Antibody variants against a DUF4926 domain-containing protein

The target is a DUF4926 domain-containing protein: MTLATCTGSKIACFEFMEDYHTTAITNQYITVITRDGIAWHVPVYDGDTYEVTDSDGNTAIFVV

The starting antibody Fv, numbered sequentially along each chain, is: VH: EVQLVQSGAEVKKPGSSVKVSCKASGYTFTDYIISWVRQAPGQGLEWMGEIFPYDDYTYYAQKFQGRVTITADESTSTAYMELSSLRSEDTAVYYCARGKEPGQNLIGYWGQGTLVTVSS VL: NFMLTQPHSVSESPGKTVTISCTRSSGNIENIAVQWYQQRPGSAPTTVIYRWSNRASGVPDRFSGSIDSSSNSASLTISGLKTEDEADYYCQSLDVDILTLVFGGGTKLTVL

Here is the predicted structure of the unmutated complex.
Amino acid sequence: MTLATCTGSKIACFEFMEDYHTTAITNQYITVITRDGIAWHVPVYDGDTYEVTDSDGNTAIFVV
Amino acid sequence: EVQLVQSGAEVKKPGSSVKVSCKASGYTFTDYIISWVRQAPGQGLEWMGEIFPYDDYTYYAQKFQGRVTITADESTSTAYMELSSLRSEDTAVYYCARGKEPGQNLIGYWGQGTLVTVSS
Amino acid sequence: NFMLTQPHSVSESPGKTVTISCTRSSGNIENIAVQWYQQRPGSAPTTVIYRWSNRASGVPDRFSGSIDSSSNSASLTISGLKTEDEADYYCQSLDVDILTLVFGGGTKLTVL
């Protein structure tokens, strides 16, 4: 089982220092599954970090 | 305003292929997942697969693996779905749909649909 | 793998309330978000409810979504029925193991 850890978030469904299941890893993004079962493809940001920005401009950051 | 405009209806013979286009506007094309969903006459919705135009990575439903190819052209903001080895049971309306949020596969917007009729 | 089961059809009079059920065959309905789509005759689907109970933009507040953990089902409730609500309604959830969107069989709502 592979987990991604949220290291910062202003997106409500992602909480700081919480772990989330990741079901696919490519060299371009990870797929993070929310606790309520919605998949997000989160692009690589800087080396080993992954960042998504939602339509309101709020961000969430993950490490694997 | 987000819009997904699909190509026109097609009539195809069994054994041939069809390629349906979905032109996107009103948003940053590479940030959002495009899904393809079909609906046979009088039947329900069936998910075929998706593409993330960020890197063109695709996921296909097992039923369609080997027959469907989903692609995206960033320069024209257009996604494509190609279905090969067509049979009469592939007669359906084919929809493209965009995720509600960037990188999210939860559908928020739908194209108008493209009728593909497969008959001899 | 799981299935989402909906009644084939429901009907009710204008001004009344209807509830359309969506029963999940395995796994808990409360753990995986449910979406609802409306499809009027001859038209593309539109999203009306996401994440069990959140209305999509522009959807009237007479549309609501809920879940019942004891029956492992989600429900779409439409109050104050109007003739324009006559449509097919589909529930949908993600199969998280294979990243597949699973749709219910659909419910035809007739407003008499």

All structures and effects of substitutions described here are computed predictions, not measurements.

The first mutant is heavy Tyr59Phe/Glu101Arg. Heavy Tyr59 only grazes the target, while Glu101, in CDR-H3, lies against target Trp40 and hydrogen-bonds to the side chain and backbone of target Ser55, close to the like-charged Asp54. The predicted grip loosens, so the starting design remains the parent. No reliable pose emerges, and the loss cannot be assigned to either substitution.

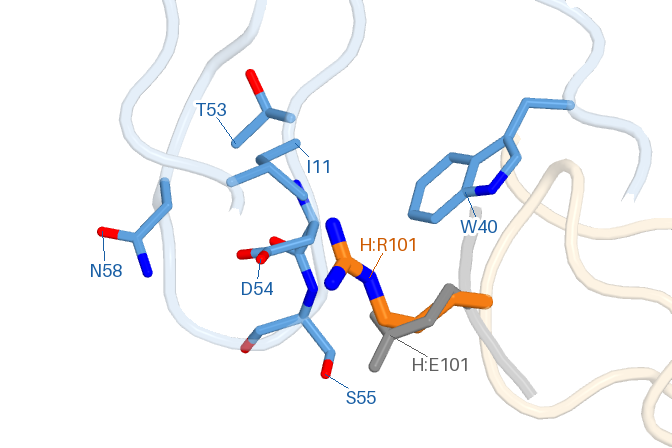
Heavy Glu101Arg is laid onto the parent's pose by target Trp40, Asp54 and Ser55, with the old side chain gray, the new one orange and target residues blue. Throughout, dashed lines are the polar contacts of just the one model drawn; the discussion ignores those that don't recur across predictions.

Heavy Tyr57Thr replaces a CDR-H2 ring that rests on target Thr26 and Tyr29. This mutant is predicted to perform on par with the parent and is not kept. Threonine still touches target Tyr29 and hydrogen-bonds to it, perhaps offsetting the lost Thr26 contact.

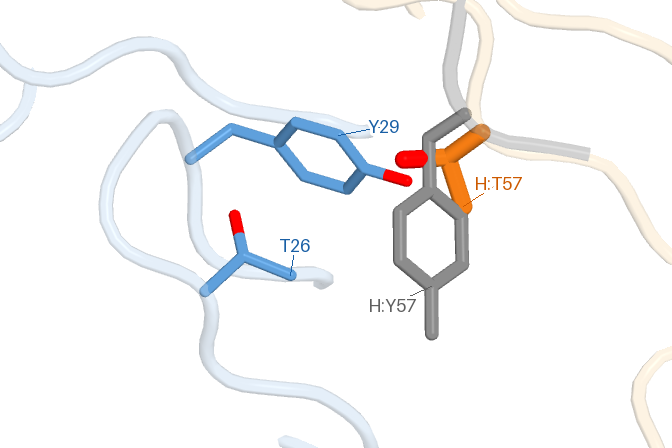
Heavy Tyr57Thr is shown with target Thr26 and Tyr29.

Heavy Glu101Tyr puts an aromatic ring where the glutamate meets target Trp40 and Ser55. Incorporating it is expected to reduce affinity, and the parent stays. The mutant cannot be placed with confidence, but a plausible reading is that tyrosine cannot reproduce the carboxylate's hydrogen bonds.

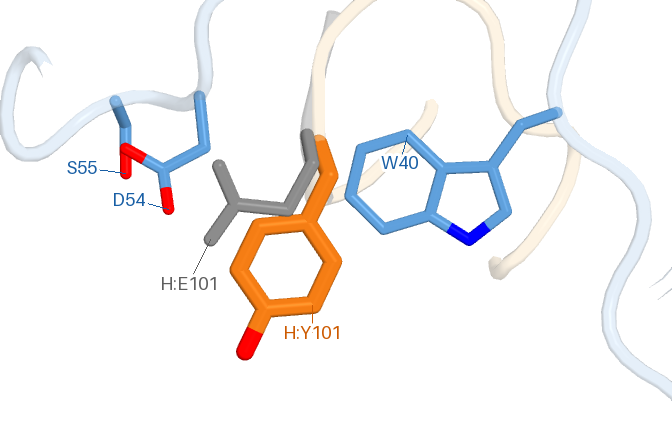
Heavy Glu101Tyr is laid onto the parent's pose by target Trp40, Asp54 and Ser55.

Heavy Asp55Leu removes a CDR-H2 charge that lies against target Gln28 and Tyr29. It leaves the predicted strength of the interaction about the same and is set aside. Leucine touches target Tyr29 and Pro43, while heavy Phe52 loses Tyr29 and heavy Tyr57 and Pro102 reach target His41 and Ser55, respectively. These shifts appear to cancel.

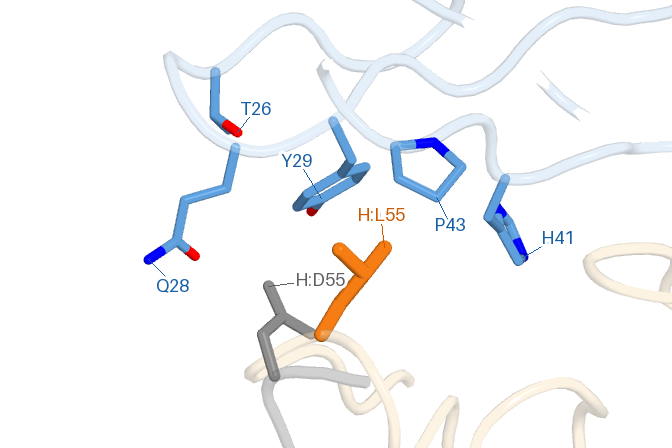
Heavy Asp55Leu is shown with target Gln28, Tyr29 and Pro43.

Heavy Asn105Met changes a CDR-H3 residue that sits against target Ala39 and pairs with it backbone to backbone. With this substitution the complex is predicted to form more readily, and the mutant becomes the parent. Methionine keeps those contacts and also reaches target His41, so a longer, flexible, nonpolar side chain probably fits this strand surface better. Elsewhere, heavy Asp55 gains a hydrogen bond to target Thr26, and heavy Tyr57 meets target Ile25.

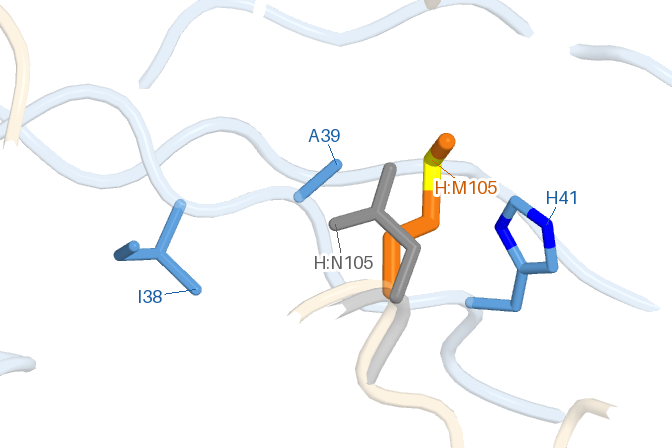
Heavy Asn105Met is shown with target Ile38, Ala39 and His41.

Heavy Tyr57Ser removes the ring that now touches target Ile25, Thr26 and Tyr29. Modelled in complex, the mutant is seemingly a far stronger binder, and it is carried forward. Serine gives up the other contacts but stays against target Tyr29 and hydrogen-bonds to it. A very small polar residue may fit best here. The bond alone is an incomplete explanation, since threonine made it in the earlier parent without benefit.

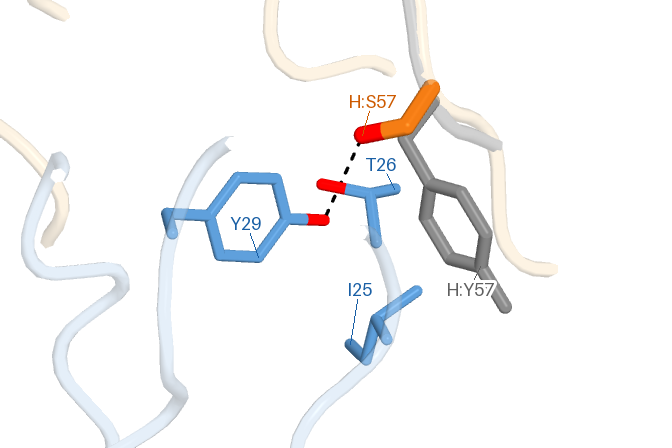
Heavy Tyr57Ser is shown with target Ile25, Thr26 and Tyr29.

Heavy Glu101Gly deletes the side chain that engages target Trp40 and Ser55. The computed grip loosens sharply, and the parent is retained. Glycine makes no lasting contact, heavy Gln104 loses target Ile38, and heavy Asp55 loses its bond to target Thr26. The glutamate's contacts seem to be worth much more than any relief from repulsion by target Asp54.

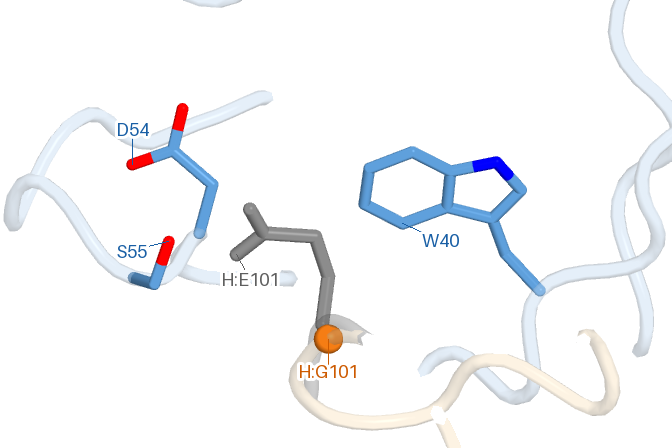
Heavy Glu101Gly is shown with target Trp40, Asp54 and Ser55.

Heavy Glu101Arg, now on its own, reverses the charge beside target Trp40, Asp54 and Ser55. The mutant performs far worse than the parent in the prediction and is dropped. Arginine might in principle pair with target Asp54, but no dependable pose supports that. It cannot accept hydrogen bonds as glutamate does, which may be the greater cost.

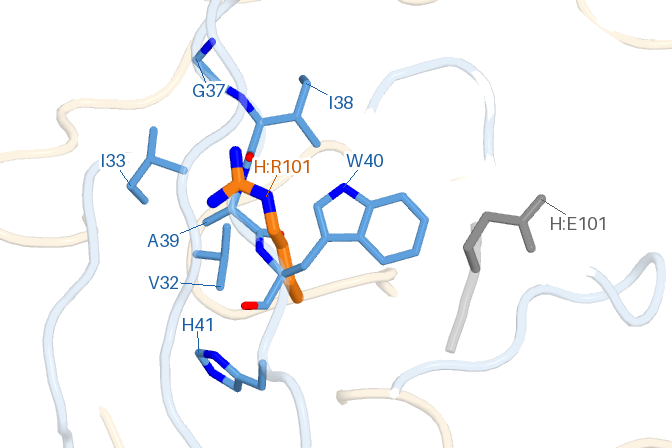
Heavy Glu101Arg is laid onto the parent's pose, with target Ile38, Ala39, Trp40 and His41 drawn.

Heavy Gly103His adds a side chain where CDR-H3 pairs with the backbone of target His41. Incorporating it is expected to reduce affinity greatly, so glycine stays. The backbone bond survives, and histidine adds its own bond to that backbone and touches target Pro43 and Val52. However, heavy Ile33 and Glu50 lose target His41, and heavy Phe52 loses target Tyr29. The added bulk probably disturbs the surrounding fit.

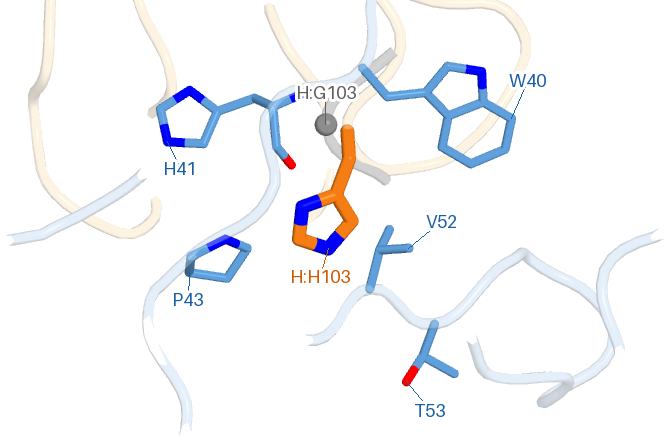
Heavy Gly103His is shown with target His41, Pro43 and Val52.

Heavy Ser57Thr adds a methyl group to the serine bonded to target Tyr29. This weakens the predicted interaction, and serine is kept. Threonine still touches target Tyr29 but lacks the hydrogen bond it made in the starting background. Its branch may make the hydroxyl harder to orient in this parent.

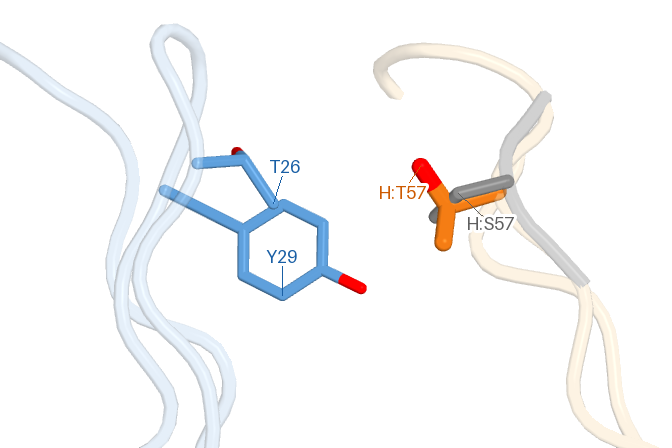
Heavy Ser57Thr is shown with target Thr26 and Tyr29.

Heavy Tyr54Leu/Asp55Gly alters neighbours in CDR-H2. The tyrosine touches target Gln28 and Pro43, and the aspartate touches target Gln28 and Tyr29 and bonds to Thr26. The complex is predicted to form about as readily, and the parent is unchanged. Leucine retains target Pro43, while glycine only brushes Gln28, suggesting that the lost contacts contribute little on balance.

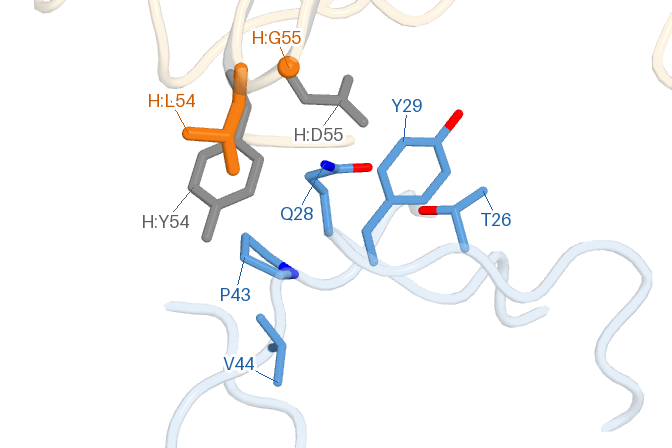
Heavy Tyr54Leu/Asp55Gly is shown with target Thr26, Gln28, Tyr29 and Pro43.

Heavy Met105Leu puts a branched side chain where methionine lies against target Ala39 and His41. As modelled, the mutant is seemingly a weaker binder, and it is not adopted. Leucine keeps the same partners, and light Val96 even gains target Ile33, so the contacts do not explain the loss.

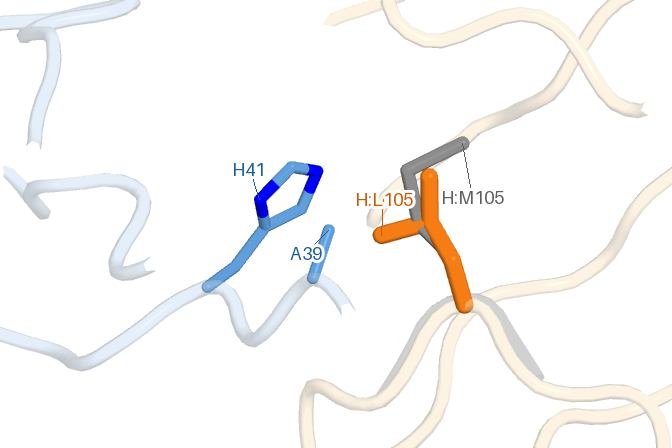
Heavy Met105Leu is shown with target Ala39 and His41.

Heavy Phe52Leu replaces the CDR-H2 ring that contacts target Tyr29 and His41. The predicted grip loosens greatly, so phenylalanine stays. Leucine scarcely reaches target His41, heavy Tyr54 loses target Gln28, and heavy Asp55 loses target Thr26 and Tyr29. The broad ring probably both suits its aromatic partners and supports the rest of the loop.

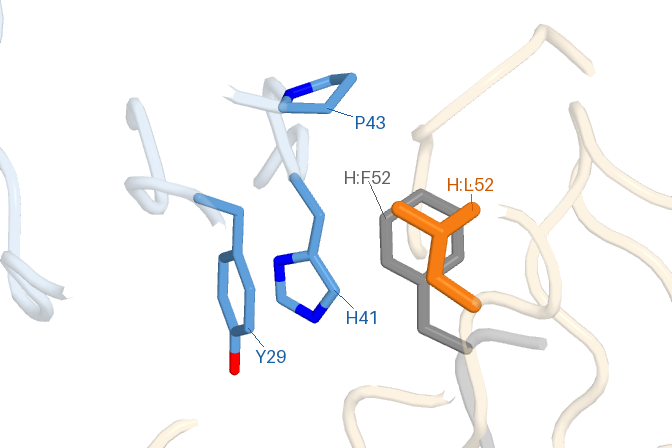
Heavy Phe52Leu is shown with target Tyr29, His41 and Pro43.

Heavy Gly103Arg/light Arg51Lys changes the glycine paired with target His41 and a CDR-L2 arginine that forms a salt bridge with target Asp36 and touches Ile38. This mutant is computed to perform far worse than the parent and is discarded. Lysine preserves the light-chain contacts, and heavy Arg103 keeps the backbone bond while touching target His41 and Val52. Heavy Ile33, Glu50 and Phe52 lose the same contacts as with Gly103His, which points to bulk at heavy 103, although the lysine is not tested alone.

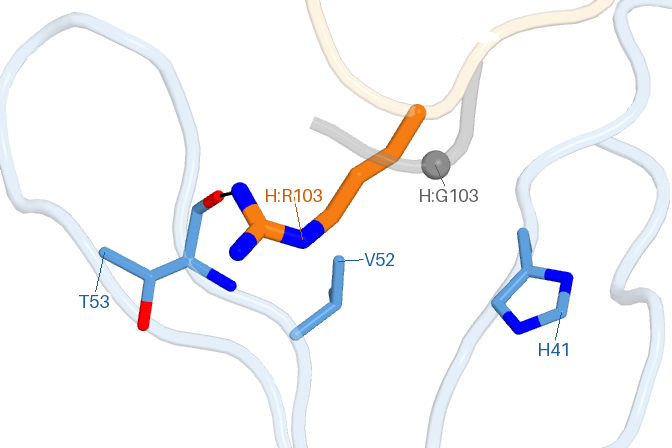
Heavy Gly103Arg is shown with target His41, Val52 and Thr53.

Heavy Met105Trp brings a large, rigid ring to the position touching target Ala39 and His41. Incorporating it is predicted to cut affinity steeply, and methionine is retained. Tryptophan keeps target Ala39 but meets Trp40 in place of His41. Despite gains elsewhere, heavy Ile33 and Glu50 again lose target His41, and heavy Phe52 loses target Tyr29, suggesting that the ring is too large for this fit.

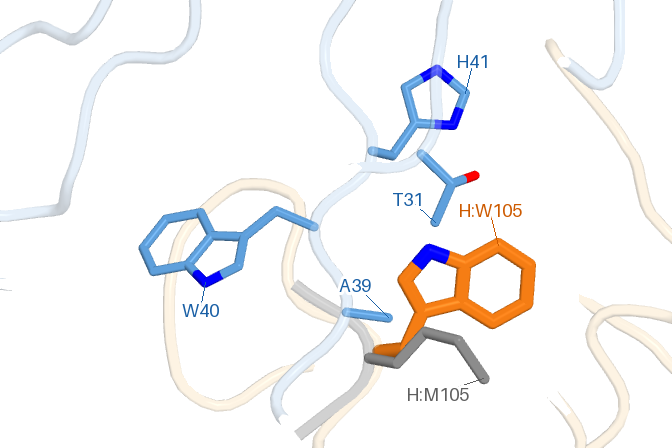
Heavy Met105Trp is shown with target Ala39, Trp40 and His41.

Heavy Glu101Ala/light Ala33Gly shortens both the glutamate at target Trp40 and Ser55 and a CDR-L1 alanine that touches target Ile38 and pairs with the backbone of Asp36. Together they severely weaken the predicted interaction, and neither is kept. There is no trustworthy pose. The result agrees with the other heavy 101 mutants, but the light substitution's share is unknown.

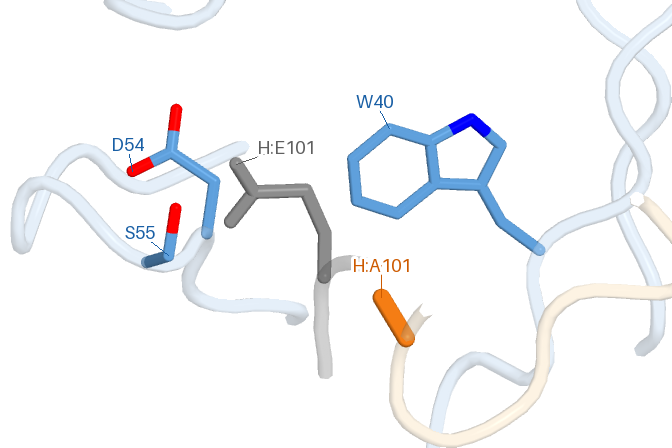
Heavy Glu101Ala is shown with target Trp40, Asp54 and Ser55.

Light Asn28Lys/Ile32Tyr alters CDR-L1, where the asparagine has no stable target contact and the isoleucine rests on target Gly37. With both substitutions the complex is expected to form more readily, making this the new parent. Lysine also lacks a stable contact, and tyrosine only skims target Asp36. Nearby, light Ala33, Leu94 and Val96 gain packing against target Asp36, Ile38 and Ile33, respectively, while light Arg51 loses target Ile38. The benefit may come from the light chain settling differently, and neither substitution can be credited alone.

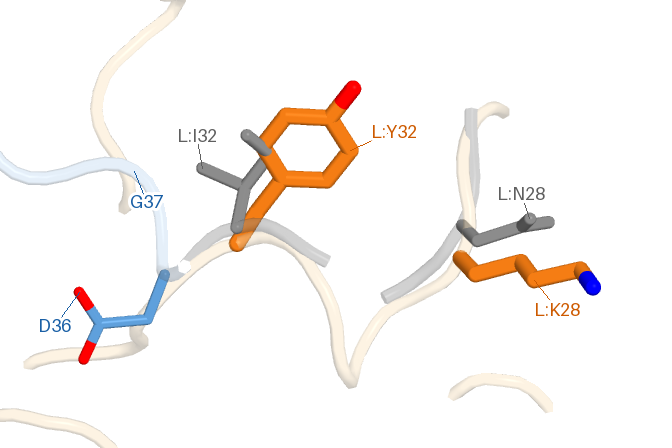
Light Asn28Lys/Ile32Tyr is shown with target Asp36 and Gly37.

The best design overall carries heavy Tyr57Ser/Asn105Met and light Asn28Lys/Ile32Tyr. Its interface is confidently modelled, and it is predicted to bind far better than the start.

Its sequence is: VH: EVQLVQSGAEVKKPGSSVKVSCKASGYTFTDYIISWVRQAPGQGLEWMGEIFPYDDSTYYAQKFQGRVTITADESTSTAYMELSSLRSEDTAVYYCARGKEPGQMLIGYWGQGTLVTVSS VL: NFMLTQPHSVSESPGKTVTISCTRSSGKIENYAVQWYQQRPGSAPTTVIYRWSNRASGVPDRFSGSIDSSSNSASLTISGLKTEDEADYYCQSLDVDILTLVFGGGTKLTVL

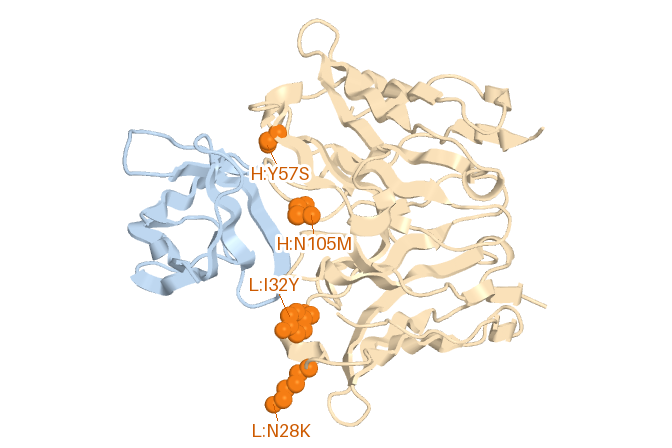
The whole final complex shows the target in pale blue and the binder in pale orange, with side chains that differ from the start as orange spheres.

The predictions favor a binder whose CDR-H3 pairs backbone to backbone with the target strand at Ala39 and His41. That arrangement does best with glycine at heavy 103 and flexible, unbranched methionine at heavy 105. Heavy 101 favors glutamate against target Trp40 and Ser55, despite the neighbouring Asp54. In CDR-H2, the preference is for aromatic Phe52 against target Tyr29 and His41 and a small serine at heavy 57, while heavy 54 and 55 tolerate the substitutions tried. The light chain covers target Asp36 to Ala39, including a salt bridge from light Arg51, and favors light Lys28 and Tyr32 as a pair.

The predictions argue against replacing heavy Glu101, shrinking heavy Phe52, or putting bulky side chains at heavy 103 or tryptophan at heavy 105. New contacts appear to be a poor trade when they cost the hold of heavy Ile33, Glu50 and Phe52 on target His41 and Tyr29.